Side-chain edits in a minibinder for Protein costars

How can a helical binder cover exposed hydrophobic side chains while also accommodating the charges and backbone groups around them? That is the problem at this site on Protein costars from Dictyostelium discoideum, where helices and loops mix all three.

Target sequence: MDVDHEVKELVKFIKKLGTKGADGKYSVKYGVLFNDDDVANFFEALVGTLKAAKKRGIITFQGEILLQRVHDNVDVILLKDE

Starting binder, 71 residues: MNKEELEEFLIEKMEEIIADIMNEIEKAIKAKYGKDGEEYKEVRKQANDIIDDIYLKEKKEIIEFVKEVYQ

The predicted pose of the binder on its target:
């Protein structure tokens, strides 16, 4: 699967599953992304897609790895909706 | 390098290793079980749970190690 395509779809999932904050940025808890059936089925490796999107400046989250139980409440924040 | 810097550095390096491992495990699980499967979701969650326990244990050990170095 094309990483560019996966990152674009990740942006859509963050907007669908997350909430828009007072600062105008969408965010979603990692646990919500991990447990969503459509997310689980779409991405070859969610860890890799998140890492690529962060490296590209499209999203941010605290740390280098998000794990389902440990990081359920860590925010994945959308930086660019372009 | 001060205590906080060493601790952060070691935790960051551990997290990078774990991310690489999880990326490969997720790919292997997807390749074996495909998409749209309850087995895929169960196995993926089990793998993540094992790695969670390892992460918490190793993070604690790193913190204790740094404390010993800076006693």
């Amino acid at each position: 699967m094309d990483v560019d395509h996966e990152v674009k779809e990740l942006v859509k999932f963050i907007k669908k599953l997350g909430t828009k904050g007072a600062d105008g940025k969408y965010s979603v808890k990692y646990g919500v992304l991990f447990n969503d059936d459509d997310v689980a089925n779409f991405f070859e490796a969610l860890v890799g897609t998140l890492k690529a999107a962060k490296k590209r400046g499209i999203i941010t989250f605290q740390g280098e790895i998000l794990l389902q139980r440990v990081h359920d409440n860590v925010d994945v924040i959308l930086l660019k909706d372009e | 390098m001060n205590k906080e810097e060493l601790e952060e550095f070691l935790i960051e390096k551990m997290e990078e290793i774990i991310a690489d491992i999880m990326n490969e495990i997720e790919k292997a699980i997807k390749a074996k079980y495909g998409k749209d499967g309850e087995e895929y979701k169960e196995v993926r969650k089990q793998a993540n749970d094992i790695i969670d326990d390892i992460y918490l244990k190793e993070k604690k050990e790193i913190i204790e190690f740094v404390k010993e170095v800076y006693q």

Every structure here is a prediction, and each statement about binding rests on scoring its interface, with nothing measured. Each design edits the parent sequence, meaning the best binder so far.

1. What happens on changing glutamate 16 to arginine and aspartate 36 to histidine? The design ranks worse, and the parent sequence stays. On the binder's first helix, Arg16 replaces a like-charge pairing with target Glu64 by a salt bridge. Loop position 36 only grazes target Asn41 either way. Binder Glu26 and Asp52 each lose a hydrogen bond to the target backbone, which may offset the new attraction.

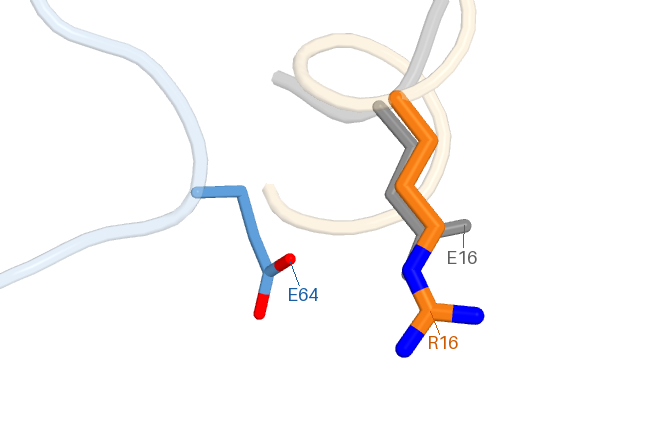
Glutamate 16 to arginine beside target Glu64, with the old side chain gray, the new one orange and the target blue. In every panel, a dashed line is a polar contact in that particular model; a bond that most other predictions lack is treated as absent in the text.

2. How does lysine 30 to valine fare? Predicted affinity is far lower. Lys30, on the first helix, hydrogen bonds to the backbone of target Ala40 and Phe43 and lies against Phe43 and Glu44. With valine the binder cannot be reliably placed, plausibly because a short hydrocarbon cannot supply those bonds.

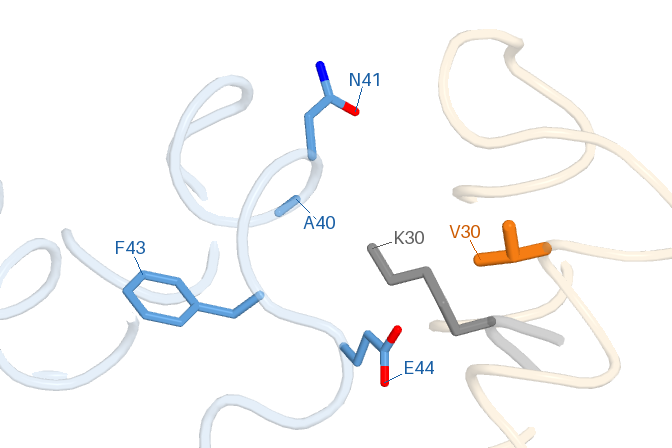
Lysine 30 to valine, with target Ala40, Asn41, Phe43 and Glu44.

3. What about asparagine 23 to leucine with lysine 41 to histidine? This ranks far worse. Binder Asn23 only skims target Ala45, Val47 and Gly48, while Lys41, on the second helix, forms a salt bridge with target Asp37. Histidine, shorter and mostly neutral, would probably lose that bridge, but no dependable complex emerges and either edit could be responsible.

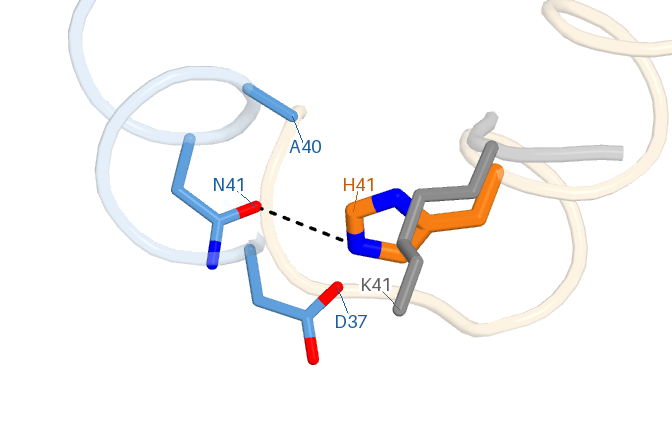
Lysine 41 to histidine, with target Asp37, Ala40 and Asn41.

4. What follows from glutamate 12 to lysine and asparagine 23 to aspartate? Predicted affinity is higher, and this becomes the parent sequence. On the first helix, Lys12 keeps the contact with target Glu64 while removing a nearby negative charge, and Asp23 gains a hydrogen bond to the backbone of target Gly48. Either could help, although binder Asp52 loses its salt bridge with target Arg69.

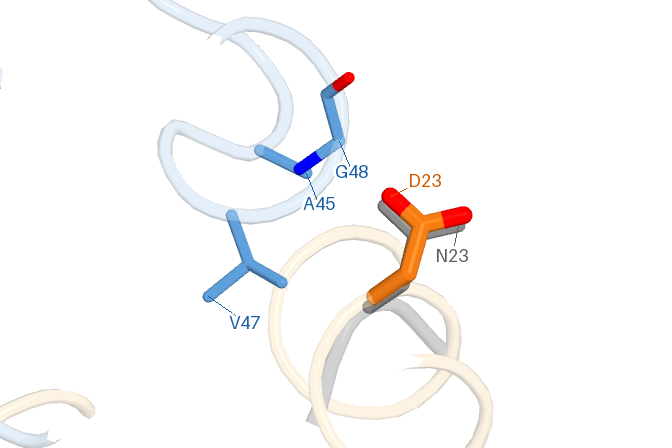
Asparagine 23 to aspartate, with target Ala45, Val47 and Gly48.

5. How do lysine 12 to aspartate and aspartate 52 to glutamine compare? The design is expected to be a far weaker binder, and its placement is uncertain. Asp12 presumably restores repulsion with target Glu64. Gln52 replaces a second-helix residue that hydrogen bonds to the backbone of target Arg69 and Val70. The two effects cannot be separated.

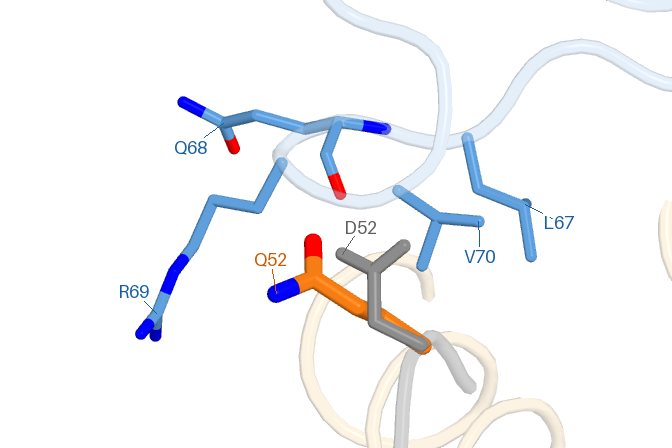
Aspartate 52 to glutamine, with target Leu67, Gln68, Arg69 and Val70.

6. What does tyrosine 55 to leucine do? It ranks far worse than the parent sequence. Tyr55, on the second helix, rests against target Leu67, Val70 and His71. Leucine may fit that patch poorly in this sequence, but the modelled complex is too uncertain to show why.

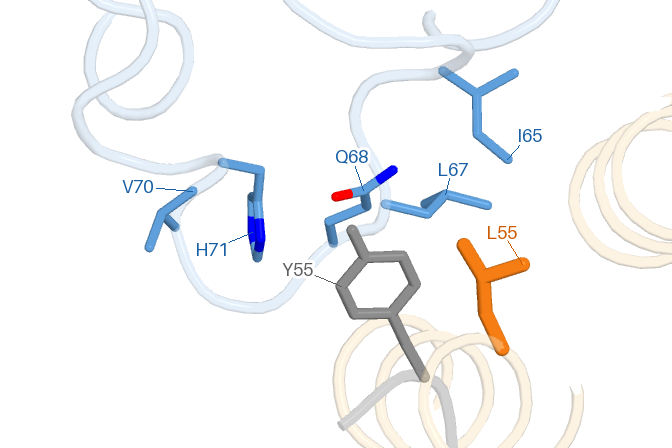
Tyrosine 55 to leucine, with target Ile65, Leu67, Val70 and His71.

7. And aspartate 49 to tryptophan? Predicted affinity is much lower, with no trustworthy bound arrangement. On the second helix, Asp49 holds target Arg69 through a salt bridge and a backbone hydrogen bond. Tryptophan removes the charge and adds bulk, and either could disrupt that pairing.

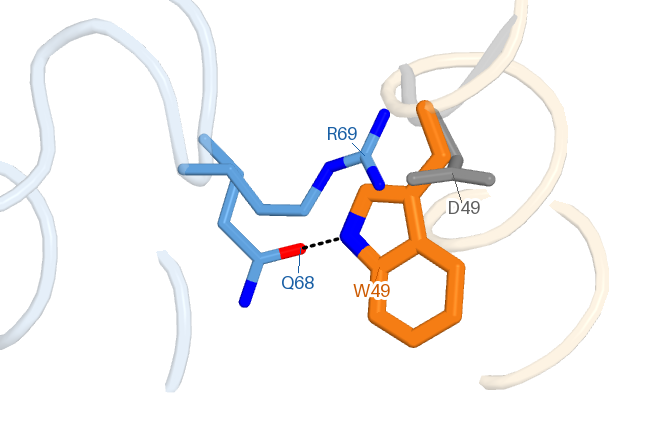
Aspartate 49 to tryptophan, with target Gln68 and Arg69.

8. What comes of asparagine 48 to histidine with tyrosine 55 to phenylalanine? The ranking is about the same, so neither is kept. His48, on the second helix, retains contact with target Phe34 and Gln68, adding Leu67 and a hydrogen bond to the Gln68 backbone. Phe55 keeps tyrosine's partners, suggesting that the hydroxyl is dispensable. Meanwhile, binder Asp52 loses its bonds to the target backbone.

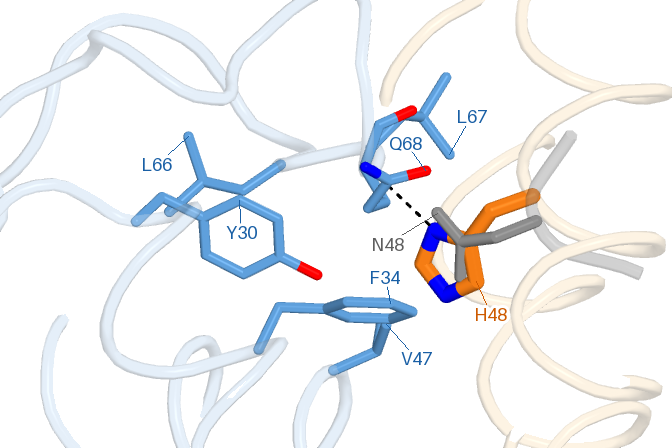
Asparagine 48 to histidine, with target Tyr30, Phe34, Leu67 and Gln68.

9. How do aspartate 20 to tyrosine and aspartate 23 to isoleucine fare? The pair is inferior by the score. On the first helix, Tyr20 lies against target Lys51 where aspartate makes a salt bridge. Ile23 touches target Val47 and Gly48 but gives up the hydrogen bond to Gly48. The added packing apparently fails to repay the lost polar interactions.

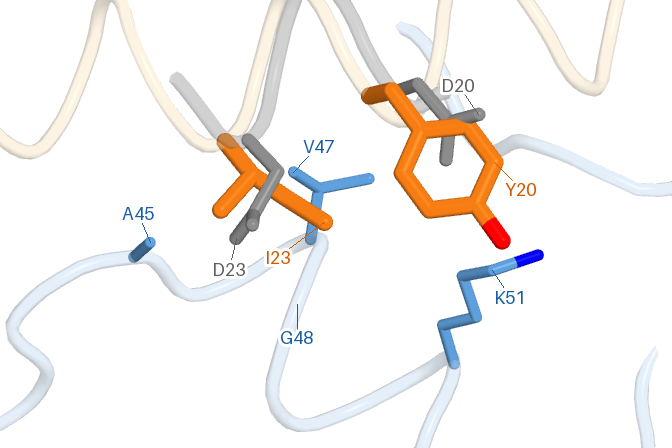
Aspartate 20 to tyrosine and aspartate 23 to isoleucine, with target Val47, Gly48 and Lys51.

10. What about glycine 37 to phenylalanine with asparagine 48 to glutamine? This design ranks far better and becomes the parent sequence. On the second helix, Gly37 has no lasting contact, whereas Phe37 covers target Asp37, Ala40 and Asn41. The longer Gln48 stays against target Phe34 and Gln68 and adds hydrogen bonds to Tyr30 and the Gln68 backbone. Both extra coverage and extra reach may contribute.

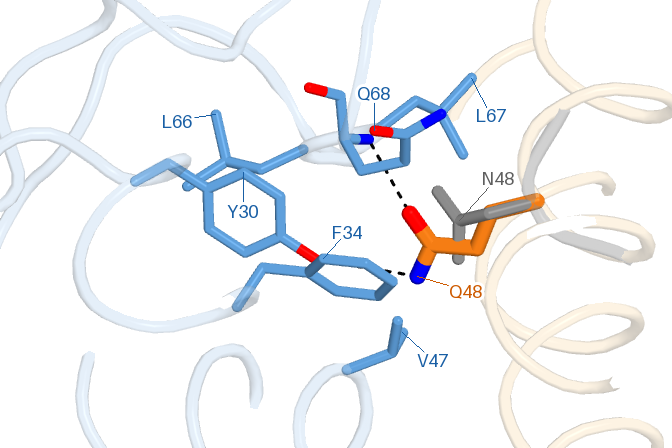
Asparagine 48 to glutamine, with target Tyr30, Phe34, Leu67 and Gln68.

11. What happens on returning aspartate 23 to asparagine? Predicted affinity is essentially unchanged, and Asp23 stays. Asn23 hydrogen bonds to the backbone of target Gly48, which aspartate only brushes in this parent sequence. The charge seems unimportant, hinting that Lys12 matters more in design 4.

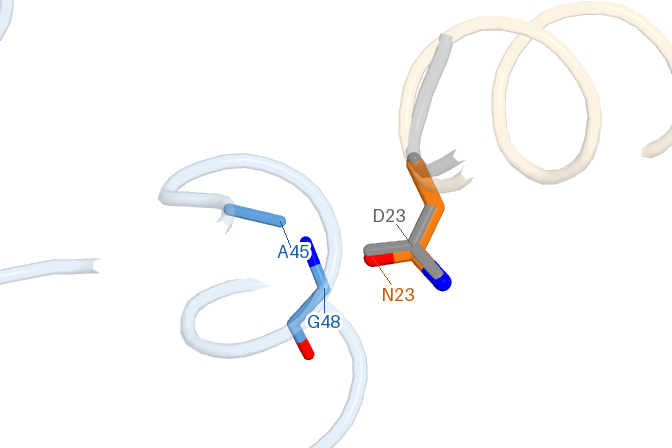
Aspartate 23 to asparagine, with target Ala45 and Gly48.

12. How does glutamate 15 to isoleucine compare? A far weaker binder is expected. Glu15, on the first helix, lies against target Glu64 and Ile65 and hydrogen bonds to the Glu64 backbone. Isoleucine keeps only the packing against Glu64, and binder Lys12 and Glu16 lose contact with that residue. Glu15 may therefore hold this stretch against the target loop.

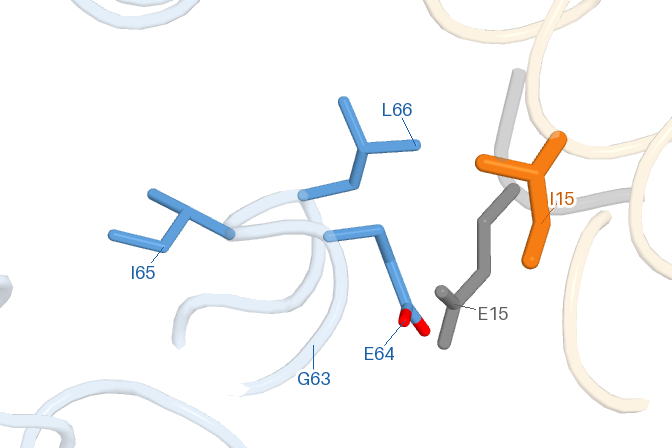
Glutamate 15 to isoleucine, with target Gly63, Glu64, Ile65 and Leu66.

13. What does aspartate 52 to alanine do? It ranks slightly better and is carried forward. Alanine gives up hydrogen bonds to the backbone of target Arg69 and Val70 and hardly meets the loop. However, binder Lys45, Gln48 and Tyr55 gain contacts with target Phe34, Leu67 and Ile65, respectively. A small side chain may let the helix settle closer.

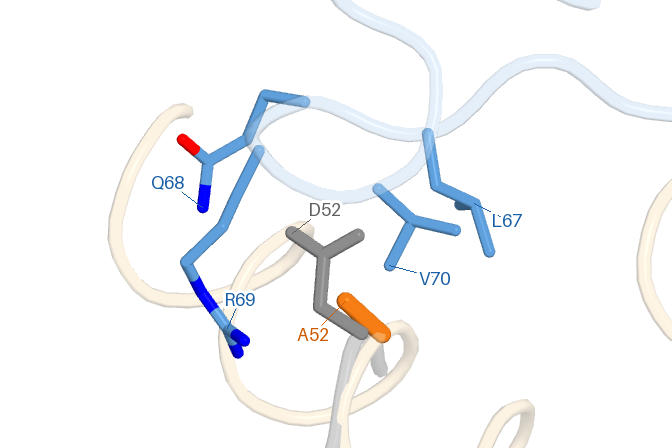
Aspartate 52 to alanine, with target Leu67, Gln68, Arg69 and Val70.

14. And isoleucine 18 to leucine with alanine 19 to valine? The design is level by the score, so the parent sequence stands. On the first helix, position 18 remains marginal, while Val19 keeps target Ile65 and also reaches Lys51. Losses elsewhere, including binder Glu26 against target Val47, may cancel that gain.

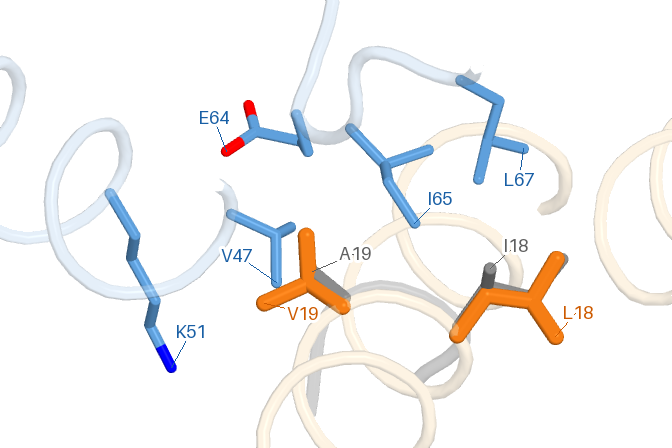
Isoleucine 18 to leucine and alanine 19 to valine, with target Lys51, Ile65 and Leu67.

15. What follows from glutamate 16 to methionine and tyrosine 55 to valine? Predicted affinity hardly moves, and neither is kept. Met16 touches target Glu64 without repulsion, while Val55 retains target Leu67 but loses Ile65, Val70 and His71. The effects might cancel. A ring at 55 is evidently not essential here, and the contacts do not explain the contrast with leucine in design 6.

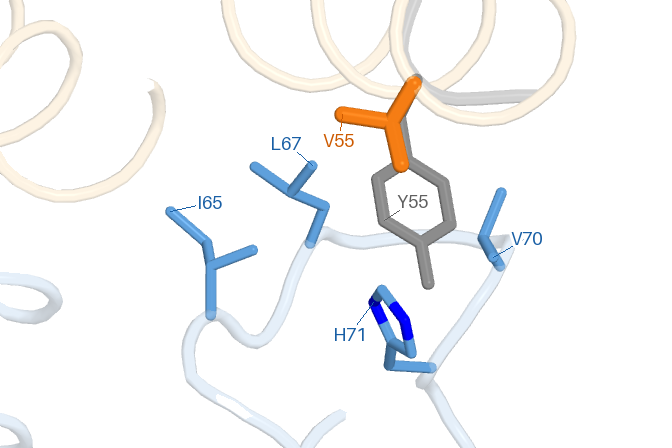
Tyrosine 55 to valine, with target Ile65, Leu67, Val70 and His71.

16. How does alanine 52 to isoleucine fare? It ranks worse. Isoleucine presses against target Leu67, Gln68 and Val70, which alanine scarcely reaches, but binder Asp49 loses its backbone hydrogen bond to target Arg69. Bulk here probably displaces neighbouring interactions.

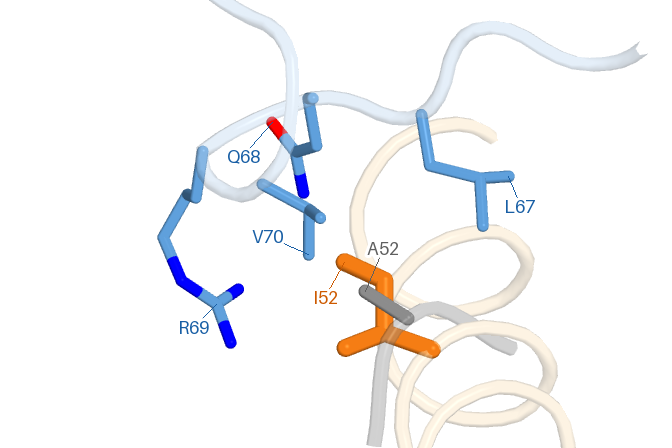
Alanine 52 to isoleucine, with target Leu67, Gln68, Arg69 and Val70.

17. What about lysine 41 to tyrosine with lysine 45 to leucine? Predicted affinity is far lower. Tyr41 trades the salt bridge with target Asp37 for contact with Ala40 and a bond to the Asn35 backbone. Leu45, a turn further along, still meets target Phe34 and Gln68, but binder Gln48 loses its bond to target Tyr30. As in design 3, losing Lys41 is a plausible but unisolated cause.

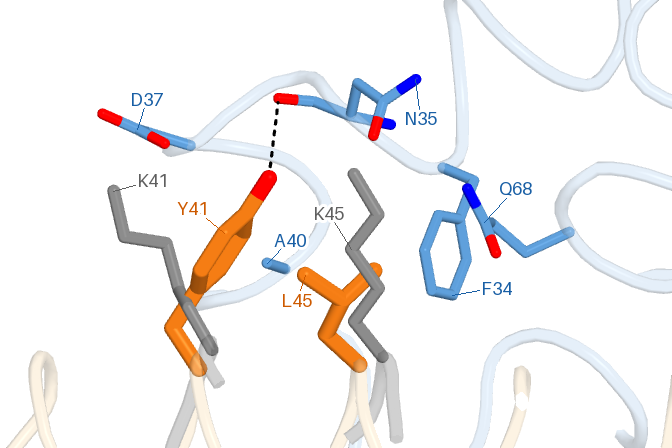
Lysine 41 to tyrosine and lysine 45 to leucine, with target Phe34, Asn35, Asp37 and Gln68.

18. What does glutamate 16 to arginine do alone? It ranks about the same and is not kept. Arginine again turns the like-charge pairing with target Glu64 into a salt bridge, but binder Lys12 loses its contact there. The two positive side chains may compete for one partner.

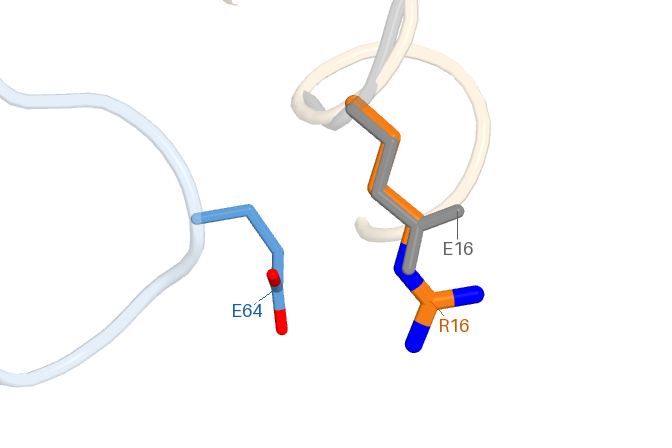
Glutamate 16 to arginine, with target Glu64.

19. How do lysine 12 to tyrosine and leucine 56 to methionine compare? The design is expected to be a weaker binder. Position 12 still touches target Glu64, and position 56, on the second helix, still touches target Val70. Losing the positive charge may matter, as may packing lost by binder Glu16, Lys41 and Lys45, but the contacts single out neither edit.

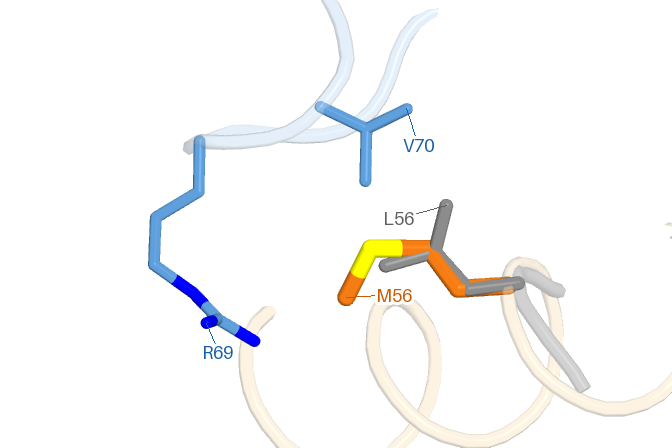
Leucine 56 to methionine, with target Arg69 and Val70.

The best overall is design 13, which ranks far better than the start and has a confidently predicted interface. It carries glutamate 12 to lysine, asparagine 23 to aspartate, glycine 37 to phenylalanine, asparagine 48 to glutamine and aspartate 52 to alanine.

Its sequence: MNKEELEEFLIKKMEEIIADIMDEIEKAIKAKYGKDFEEYKEVRKQAQDIIADIYLKEKKEIIEFVKEVYQ

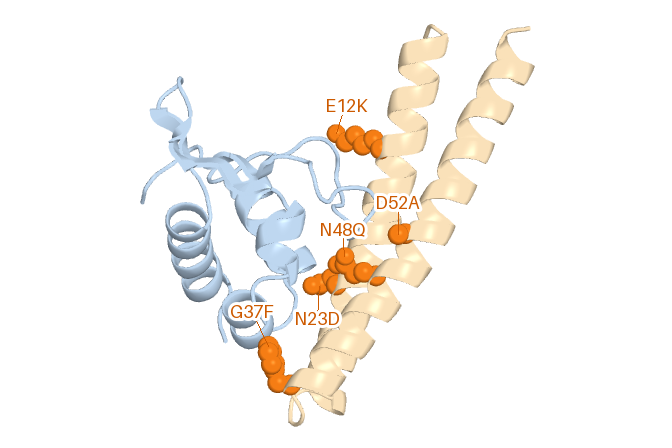
The whole final complex, with the target pale blue, the binder pale orange and side chains that differ from the start as orange spheres.

What does this target want from a binder? On the first helix, the predictions favor long polar side chains that reach the target backbone, namely Glu15 and Lys30. They also appear to favor lysine at 12 beside target Glu64 and aspartate at 20 opposite target Lys51, though both are tested only in paired edits. Position 23 accepts aspartate or asparagine, and 16 seems tolerant.

On the second helix, they favor Phe37 together with Gln48, a ring over target Ala40 and an amide reaching target Tyr30. Asp49 pairs with target Arg69, and Lys41 opposite target Asp37 is probably worth keeping. Alanine has a slight edge at 52, while tyrosine at 55 covers target Leu67, Val70 and His71, with phenylalanine and valine tolerated in paired edits.

The predictions argue against isoleucine at 15 or 52, valine at 30, tryptophan at 49 and leucine at 55. More broadly, they disfavor trading an established salt bridge or backbone hydrogen bond for hydrophobic bulk.